Stepwise mutation of a minibinder against complement component 1 Q subcomponent-binding protein

The target was the mitochondrial complement component 1 Q subcomponent-binding protein from Plagiorchiida, possibly a single domain of it.

Target sequence: MSSADKKEDLPMLEAHPDIRIRLRKPSGKSVIFNCSLPSRDTRQQLSAEGDPNLPTYSVDSVEMEGVPGYFVYTDLFDDNMYDHTMQLLMERQLDASFQDQLQDYCTAEEHKLYLKFLDEFHAYCRD

Starting binder sequence: MKITIRPTFNKDGGIRTVTIEIEDDDEEDEEALNDWILLFARHQARFLSKEEARALIDAVEEALQ

Modelled complex:
């Protein structure tokens, strides 16, 4: 199996890492929100249909620092609970503008890795 | 409030996780968080016995005073 046969079918400018939001109290205790970024197409559709100032990332689960790896999933949240969760995060500056900057940051970091890949490919071919 | 962004990479080089650390440090930040804490506790209480739910809500309300 050759890596040349597995060319990326996805846009090289888009990265979708897992997003963890750790909210730390002055006491040092933290709650963690595990989140997902939508695809570019989904983000564009949601922004066009709704308020473009609202973020489009989703909160998938809540985790306490003291019980790592145990998740309370948001699929059981009613609308009020979910909306307040989003409101909390937006009040901490995790709004649509932040989401756009985060996507750009993640994409730039992924591109750096791709360039490193091409450098190594060249080195392999040369030797 | 302080925000820090920390990427974590897979062993083979891709980005695995981005952690956004938010450090609350004033009373206005705590008000919104306390509202969320109480709402979350009430939501989770729906999955507990009556006695457990009452205990949880009482403990949370006392802690938030």
């Amino acid at each position: 199996m050759s890596s040349a046969d597995k060319k990326e079918d996805l846009p090289m400018l888009e990265a979708h890492p897992d997003i963890r939001i750790r909210l730390r109290k002055p006491s040092g205790k933290s709650v963690i929100f595990n989140c997902s970024l939508p695809s570019r197409d989904t983000r564009q559709q949601l922004s066009a249909e709704g308020d473009p100032n609202l973020p489009t990332y989703s909160v998938d689960s809540v985790e306490m620092e003291g019980v790592p790896g145990y998740f309370v999933y948001t699929d059981l949240f009613d609308d009020n609970m979910y909306d307040h969760t989003m409101q909390l995060l937006m009040e901490r500056q995790l709004d649509a503008s932040f989401q756009d900057q985060l996507q750009d940051y993640c994409t730039a970091e992924e591109h750096k890795l791709y360039l490193k890949f091409l450098d190594e490919f060249h080195a392999y071919c040369r030797d | 409030m302080k925000i820090t962004i920390r990427p974590t990479f897979n062993k083979d080089g891709g980005i695995r996780t981005v952690t956004i650390e938010i450090e609350d440090d004033d009373e206005e930040d705590e008000e919104a968080l306390n509202d969320w804490i109480l709402l979350f506790a009430r939501h989770q209480a729906r999955f507990l016995s009556k006695e457990e739910a009452r205990a949880l809500i009482d403990a949370v309300e006392e802690a938030l005073q």

All structures and outcomes described here were computed, and none was measured by experiment.

The first step, D29S, changed a residue in the binder's first helix whose backbone hydrogen-bonded to target Arg92. The variant was predicted to be as good a binder as the starting design, which remained the current lead. Ser29 kept the bond, which presumably had no need of an acidic side chain.

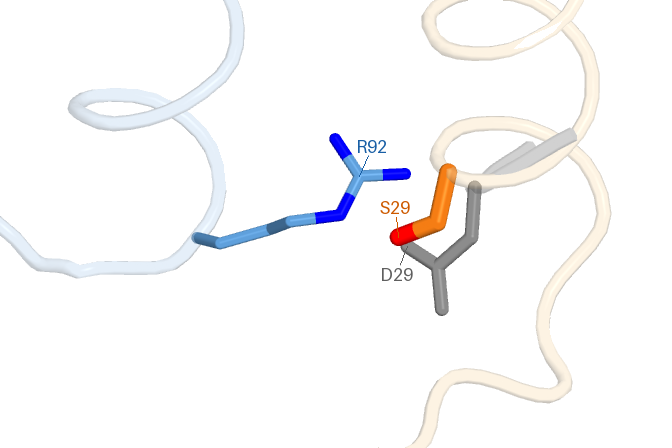
D29S beside target Arg92, with the old side chain in gray, the new one in orange and the target in blue. Only one of the repeated predictions is pictured each time, with dashes for its possible hydrogen bonds; the text goes by what most predictions agree on, which may be fewer bonds.

Next, E21H replaced a glutamate on the binder's second strand that lay against target Arg22. Predicted recognition of the target was intact. His21 made the same contact, suggesting that a negative charge mattered little here.

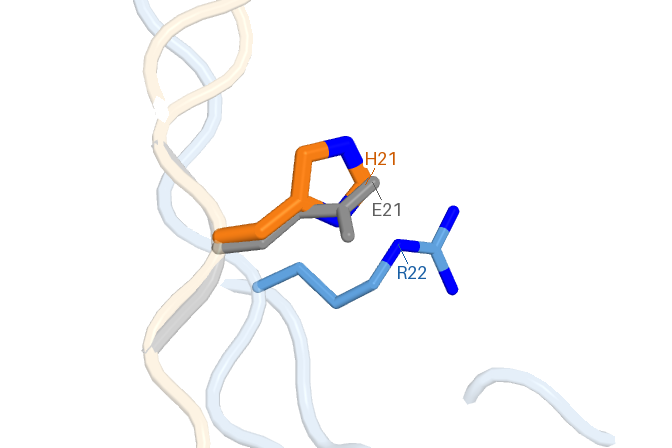
E21H with target Arg22.

The third step combined G13W and R16E. Binder Gly13, in a loop, grazed target Leu113, while Arg16, on the second strand, paired backbones with target Asp18. Judged against the current lead, the pair conferred no change in predicted binding. Trp13 found no lasting contact. Glu16 kept the pairing and met target Pro17, but lay near the like charge of Glu110. Neither position seemed sensitive, although opposing effects could have cancelled.

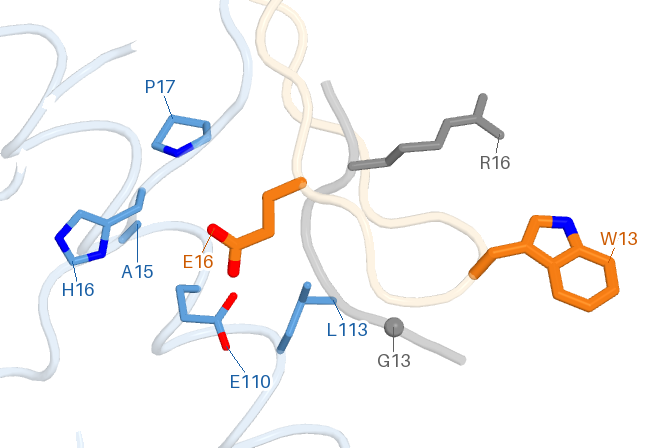
R16E and G13W with target Pro17, Glu110 and Leu113.

L39H altered a leucine in the binder's first helix that rested against target Met81 and His84. It was predicted to be binding-neutral. His39 retained both neighbors and hydrogen-bonded to His84, perhaps trading some hydrophobic contact for a polar one of similar value.

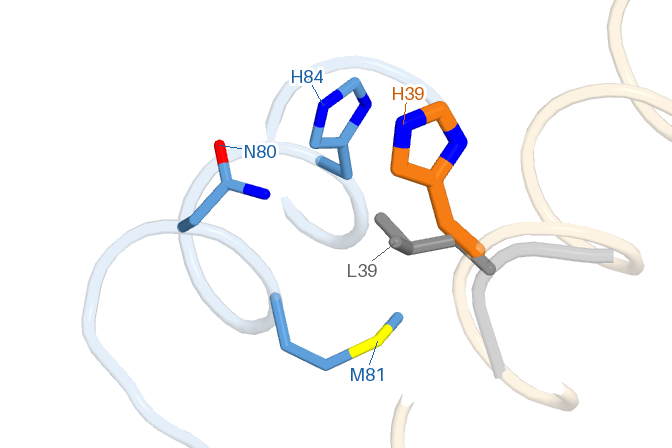
L39H with target Asn80, Met81 and His84.

The fifth step paired M1K with I22V. The binder's terminal Met1 touched target Arg92 and Gln93. Ile22, on the second strand, paired backbones with target Arg22 and Arg24 and contacted Leu23, Arg92 and Leu94. Predicted binding came out stronger, and this variant became the current lead. Lys1 had no persistent contact in this model, while Val22 kept those of isoleucine. Binder Ile5 and Ile20 now reached target Leu102, and Ile20 also met target Ile19. The strands may have settled more closely, but neither mutation could be credited alone.

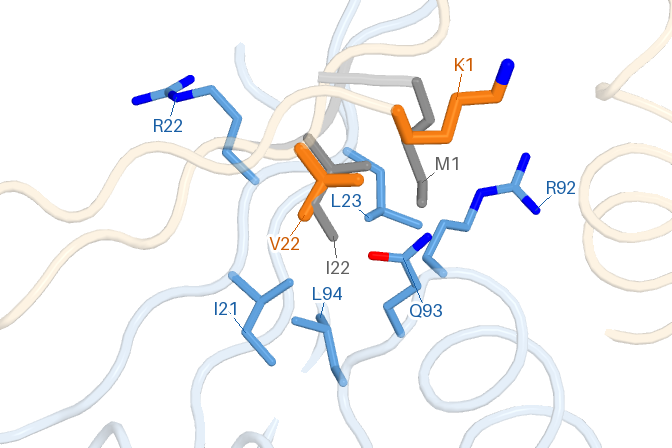
I22V and M1K with target Leu23, Arg92, Gln93 and Leu94.

V18I and I20W then enlarged two side chains on the second strand, where the binder's backbone paired with the target's. Val18 touched target Pro17 and Ile19, and Ile20 sat among target Ile19, Ile21, Phe98 and Leu102. The predicted outcome was a large loss of binding. Ile18 reached target Leu102, Tyr105 and Cys106, while Trp20 kept Phe98 and met Leu94 but lost its other hydrophobic partners. The indole was probably too bulky for the space between the target's strand and helix, though V18I could have contributed.

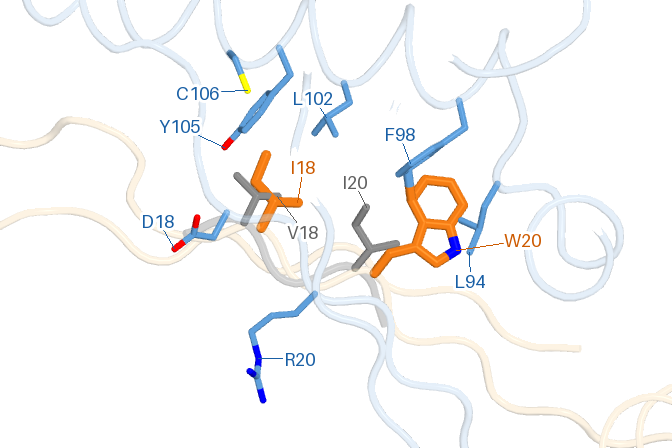
I20W and V18I with target Leu94, Phe98, Leu102, Tyr105 and Cys106.

The seventh step, I20V, shortened the same isoleucine within that hydrophobic cluster. The variant was predicted to be a worse binder than the current lead. Val20 still touched target Ile21, Phe98 and Leu102 but not Ile19, and binder Ile15 lost target Pro17, Cys106 and Glu109. Valine may have filled the space less well in this design.

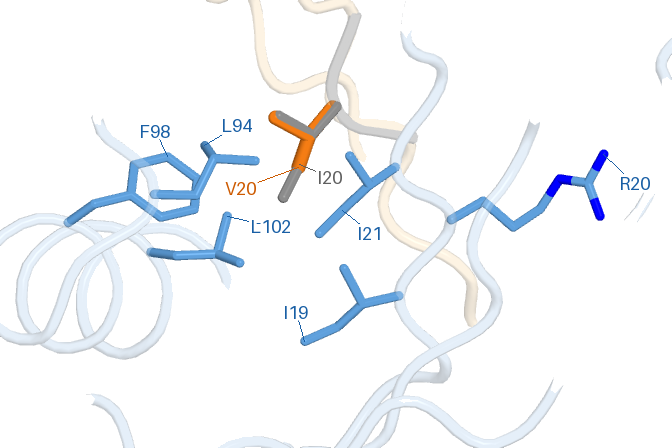
I20V with target Ile19, Ile21, Phe98 and Leu102.

I20Y placed an aromatic ring at the same site, with no accompanying mutation. Predicted recognition of the target was far poorer. Like tryptophan, Tyr20 contacted target Leu94 and Phe98 while giving up Ile19, Ile21 and Leu102, and binder Val22 lost target Leu94. The backbone hydrogen bonds survived, pointing to a poor fit of the large ring as the cause.

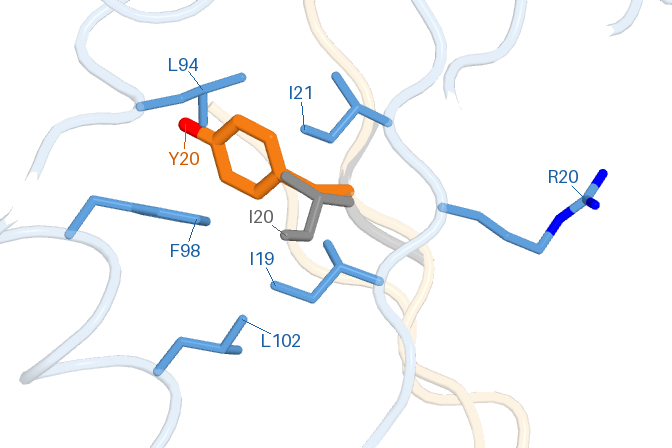
I20Y with target Ile19, Ile21, Leu94, Phe98 and Leu102.

D24M changed the loop residue just beyond the binder's second strand, which paired backbones with target Arg24 and formed a salt bridge with Arg92. Judged against the current lead, it conferred improved predicted binding and was carried forward. Met24 kept the backbone bond and lay against target Leu23, Arg24 and Arg92, while binder Asp29 took over the salt bridge. The flexible nonpolar side chain probably suited the leucine and the arginines' aliphatic stems, adding contact without leaving Arg92 unpaired.

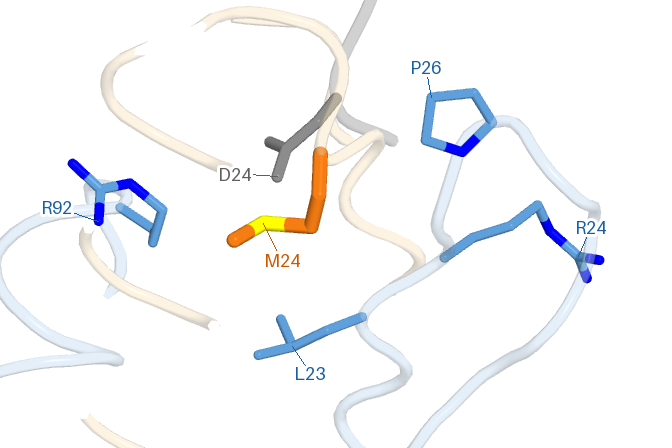
D24M with target Leu23, Arg24, Pro26 and Arg92.

The tenth step combined I5V and H43N. Ile5, on the binder's first strand, touched target Phe98 and Tyr105. His43, in its first helix, hydrogen-bonded to the backbone of target Leu76 and Asp78 and contacted Phe77 and Met81. The pair was predicted to be binding-neutral. Val5 kept only Tyr105 and Asn43 only Met81. Binder Ile3 reached target Phe98 and binder Arg46 bonded to the Leu76 backbone, which may have compensated, although Arg46 lost its salt bridge with Asp78.

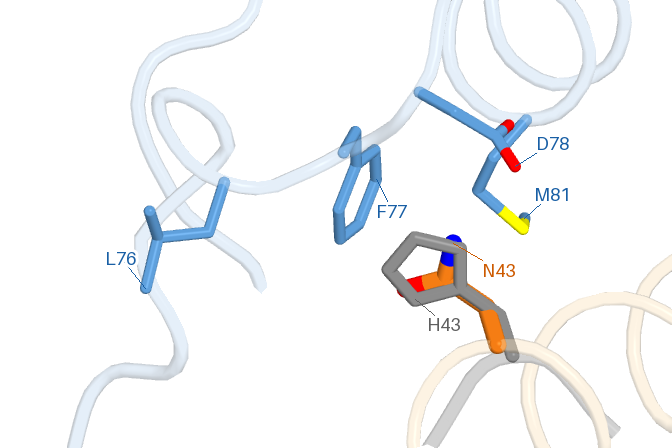
H43N with target Leu76, Phe77, Asp78 and Met81.

I20V then returned together with L39S. In the current lead, binder Ile20 touched target Ile21, Phe98 and Leu102, and Leu39 touched target Met81 and His84. Predicted binding came out about equal to that of the lead. Both smaller residues kept these contacts, and Ser39 hydrogen-bonded to His84. Ile20 had already lost target Ile19 in this lead, so valine may have had less to give up, but an offsetting effect of L39S could not be excluded.

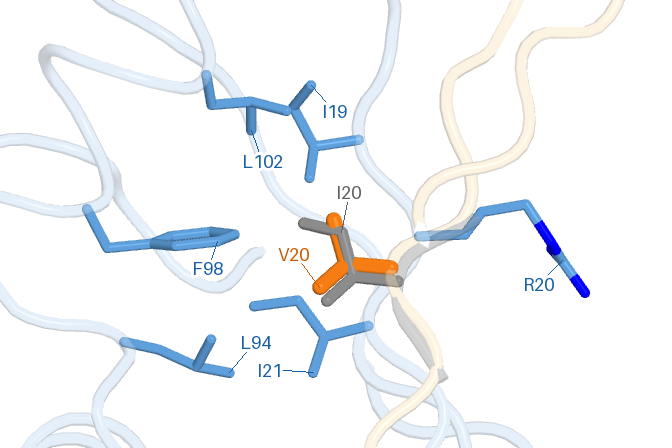
I20V with target Ile21, Phe98 and Leu102.

The twelfth step introduced R16G and E21D on the second strand, where binder Arg16 paired backbones with target Asp18 and Glu21 lay against target Arg22. The predicted outcome was no real change in binding. Gly16 preserved the pairing, consistent with this position contributing mainly through its backbone. Asp21 formed a salt bridge with Arg22, with no evident net benefit.

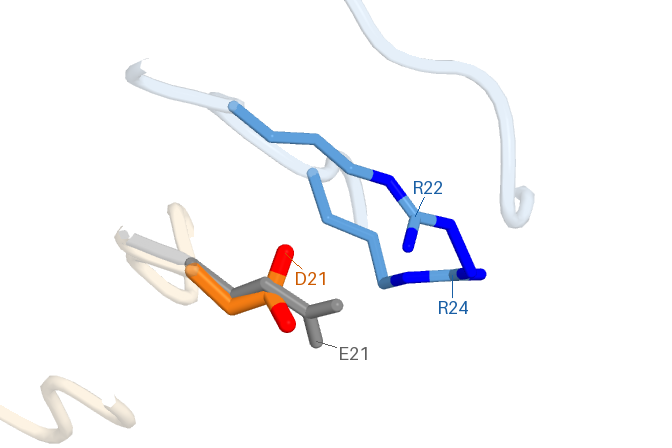
E21D with target Arg22 and Arg24.

I20D put an acid in place of the binder isoleucine that touched target Ile21, Phe98 and Leu102. The variant was predicted to be a worse binder than the current lead. Asp20 kept the backbone bonds but, of these partners, only Phe98. A short, charged side chain was presumably a poor match for such nonpolar surroundings.

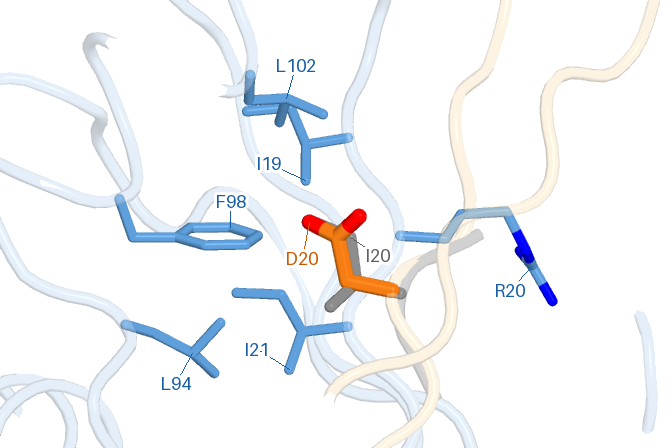
I20D with target Ile21, Phe98 and Leu102.

F47N replaced a ring late in the binder's first helix that rested on target Leu76. Predicted recognition of the target was intact. Asn47 made no stable contact, and binder His43 lost its bond to the Leu76 backbone, suggesting that this edge of the interface contributed little.

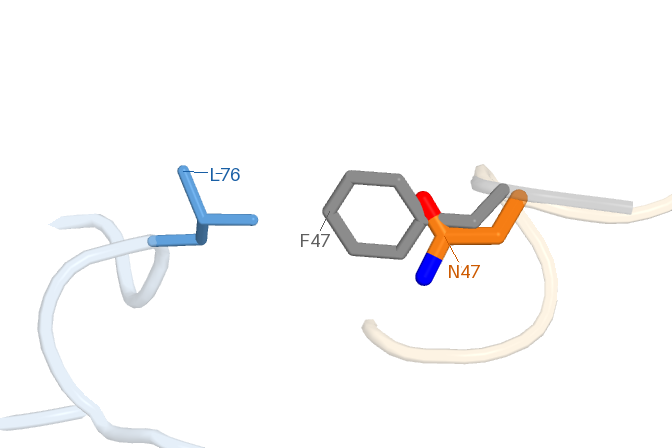
F47N with target Leu76.

H43V removed the binder histidine that bonded to the backbone of target Leu76 and Asp78 and touched Phe77 and Met81. Judged against the current lead, it conferred no change in predicted binding. Val43 retained only Met81, while binder Phe40 gained target Val62. As with asparagine, the histidine's hydrogen bonds appeared dispensable.

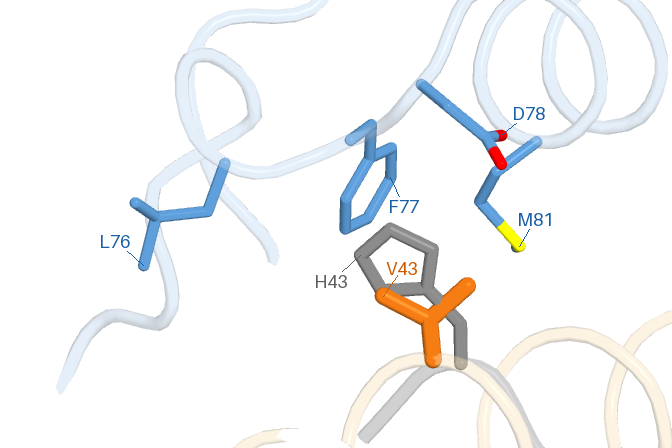
H43V with target Leu76, Phe77, Asp78 and Met81.

The sixteenth step paired I3F with D29E. Ile3, on the binder's first strand, touched target Gln93, and Asp29 held the salt bridge with target Arg92. Together they were a predicted loss for binding. Phe3 additionally reached target Leu94 and Phe98, and Glu29 kept the salt bridge, but binder Ile5 lost Phe98 and Lys1 lost a contact with Arg92. The ring may have displaced its neighbors, though the contacts did not show which mutation was responsible.

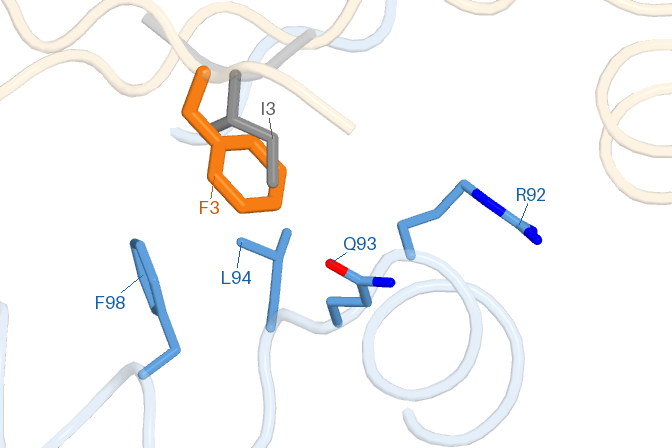
I3F with target Arg92, Gln93, Leu94 and Phe98.

E23D shortened a glutamate on the binder's second strand that only brushed target Arg24. Predicted binding came out about equal to that of the current lead. Asp23 was similarly marginal, so the change probably had little to disturb.

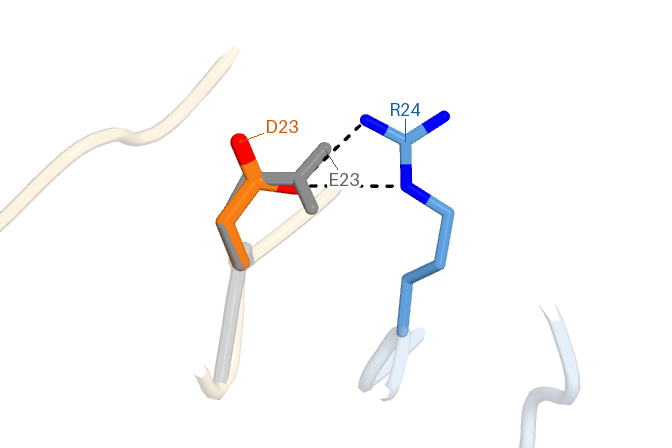
E23D with target Arg24.

V18T introduced a hydroxyl where binder Val18 touched target Pro17 and Ile19 and paired backbones with Asp18 and Arg20. The predicted outcome was no real change in binding. Thr18 kept the pairing and contacted target Tyr105 and Cys106 instead. Its branched, valine-like shape likely allowed it to fit.

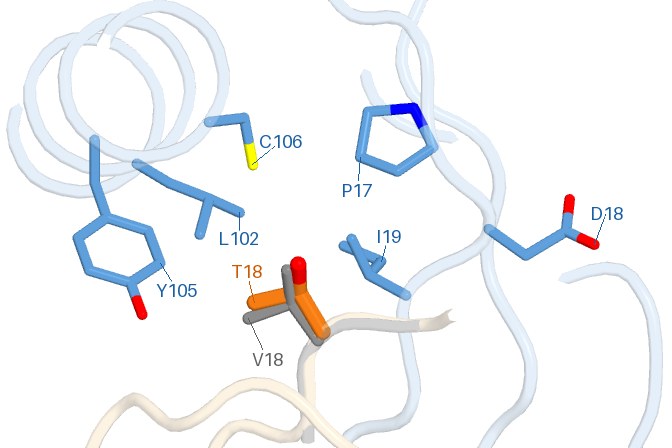
V18T with target Pro17, Ile19, Tyr105 and Cys106.

The best design overall carried M1K, I22V and D24M, and was predicted to bind far better than the starting design, with a confidently modelled interface.

Final binder sequence: KKITIRPTFNKDGGIRTVTIEVEMDDEEDEEALNDWILLFARHQARFLSKEEARALIDAVEEALQ

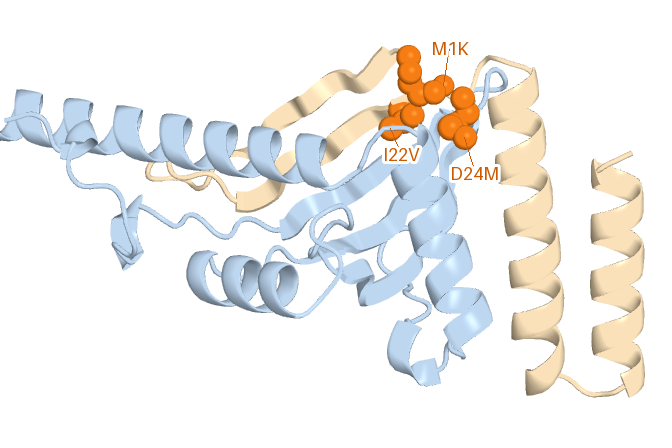
The final complex, with the target in pale blue, the binder in pale orange and the side chains that differ from the start as orange spheres.

The predictions favored a binder whose residues 16 to 24 paired backbones with the target strand from Asp18 to Arg24. Binder position 20, facing target Ile21, Phe98 and Leu102, was best served by a medium-sized, branched hydrophobic residue. Isoleucine was preferred, valine was tolerated in only one setting, and aspartate and especially large aromatics were disfavored. Methionine was favored over aspartate at position 24, with binder Asp29 available to pair with target Arg92. Small branched residues suited positions 18 and 22, although Val22 was only tested alongside Lys1, and Phe3 with Glu29 was a combination to avoid.

On the binder's helix, Trp36 lay against target Phe33, Val62, Met81, Thr85 and Leu88, and Phe40 against Val72, Phe77 and Met81. These aromatics looked like anchors but were never varied. The side chains at binder positions 16, 21, 23, 39, 43 and 47 tolerated the replacements tried, and new polar bonds there brought no predicted gain. Overall, the models favored well-fitted nonpolar side chains along the paired strand over added bulk or extra polar contacts.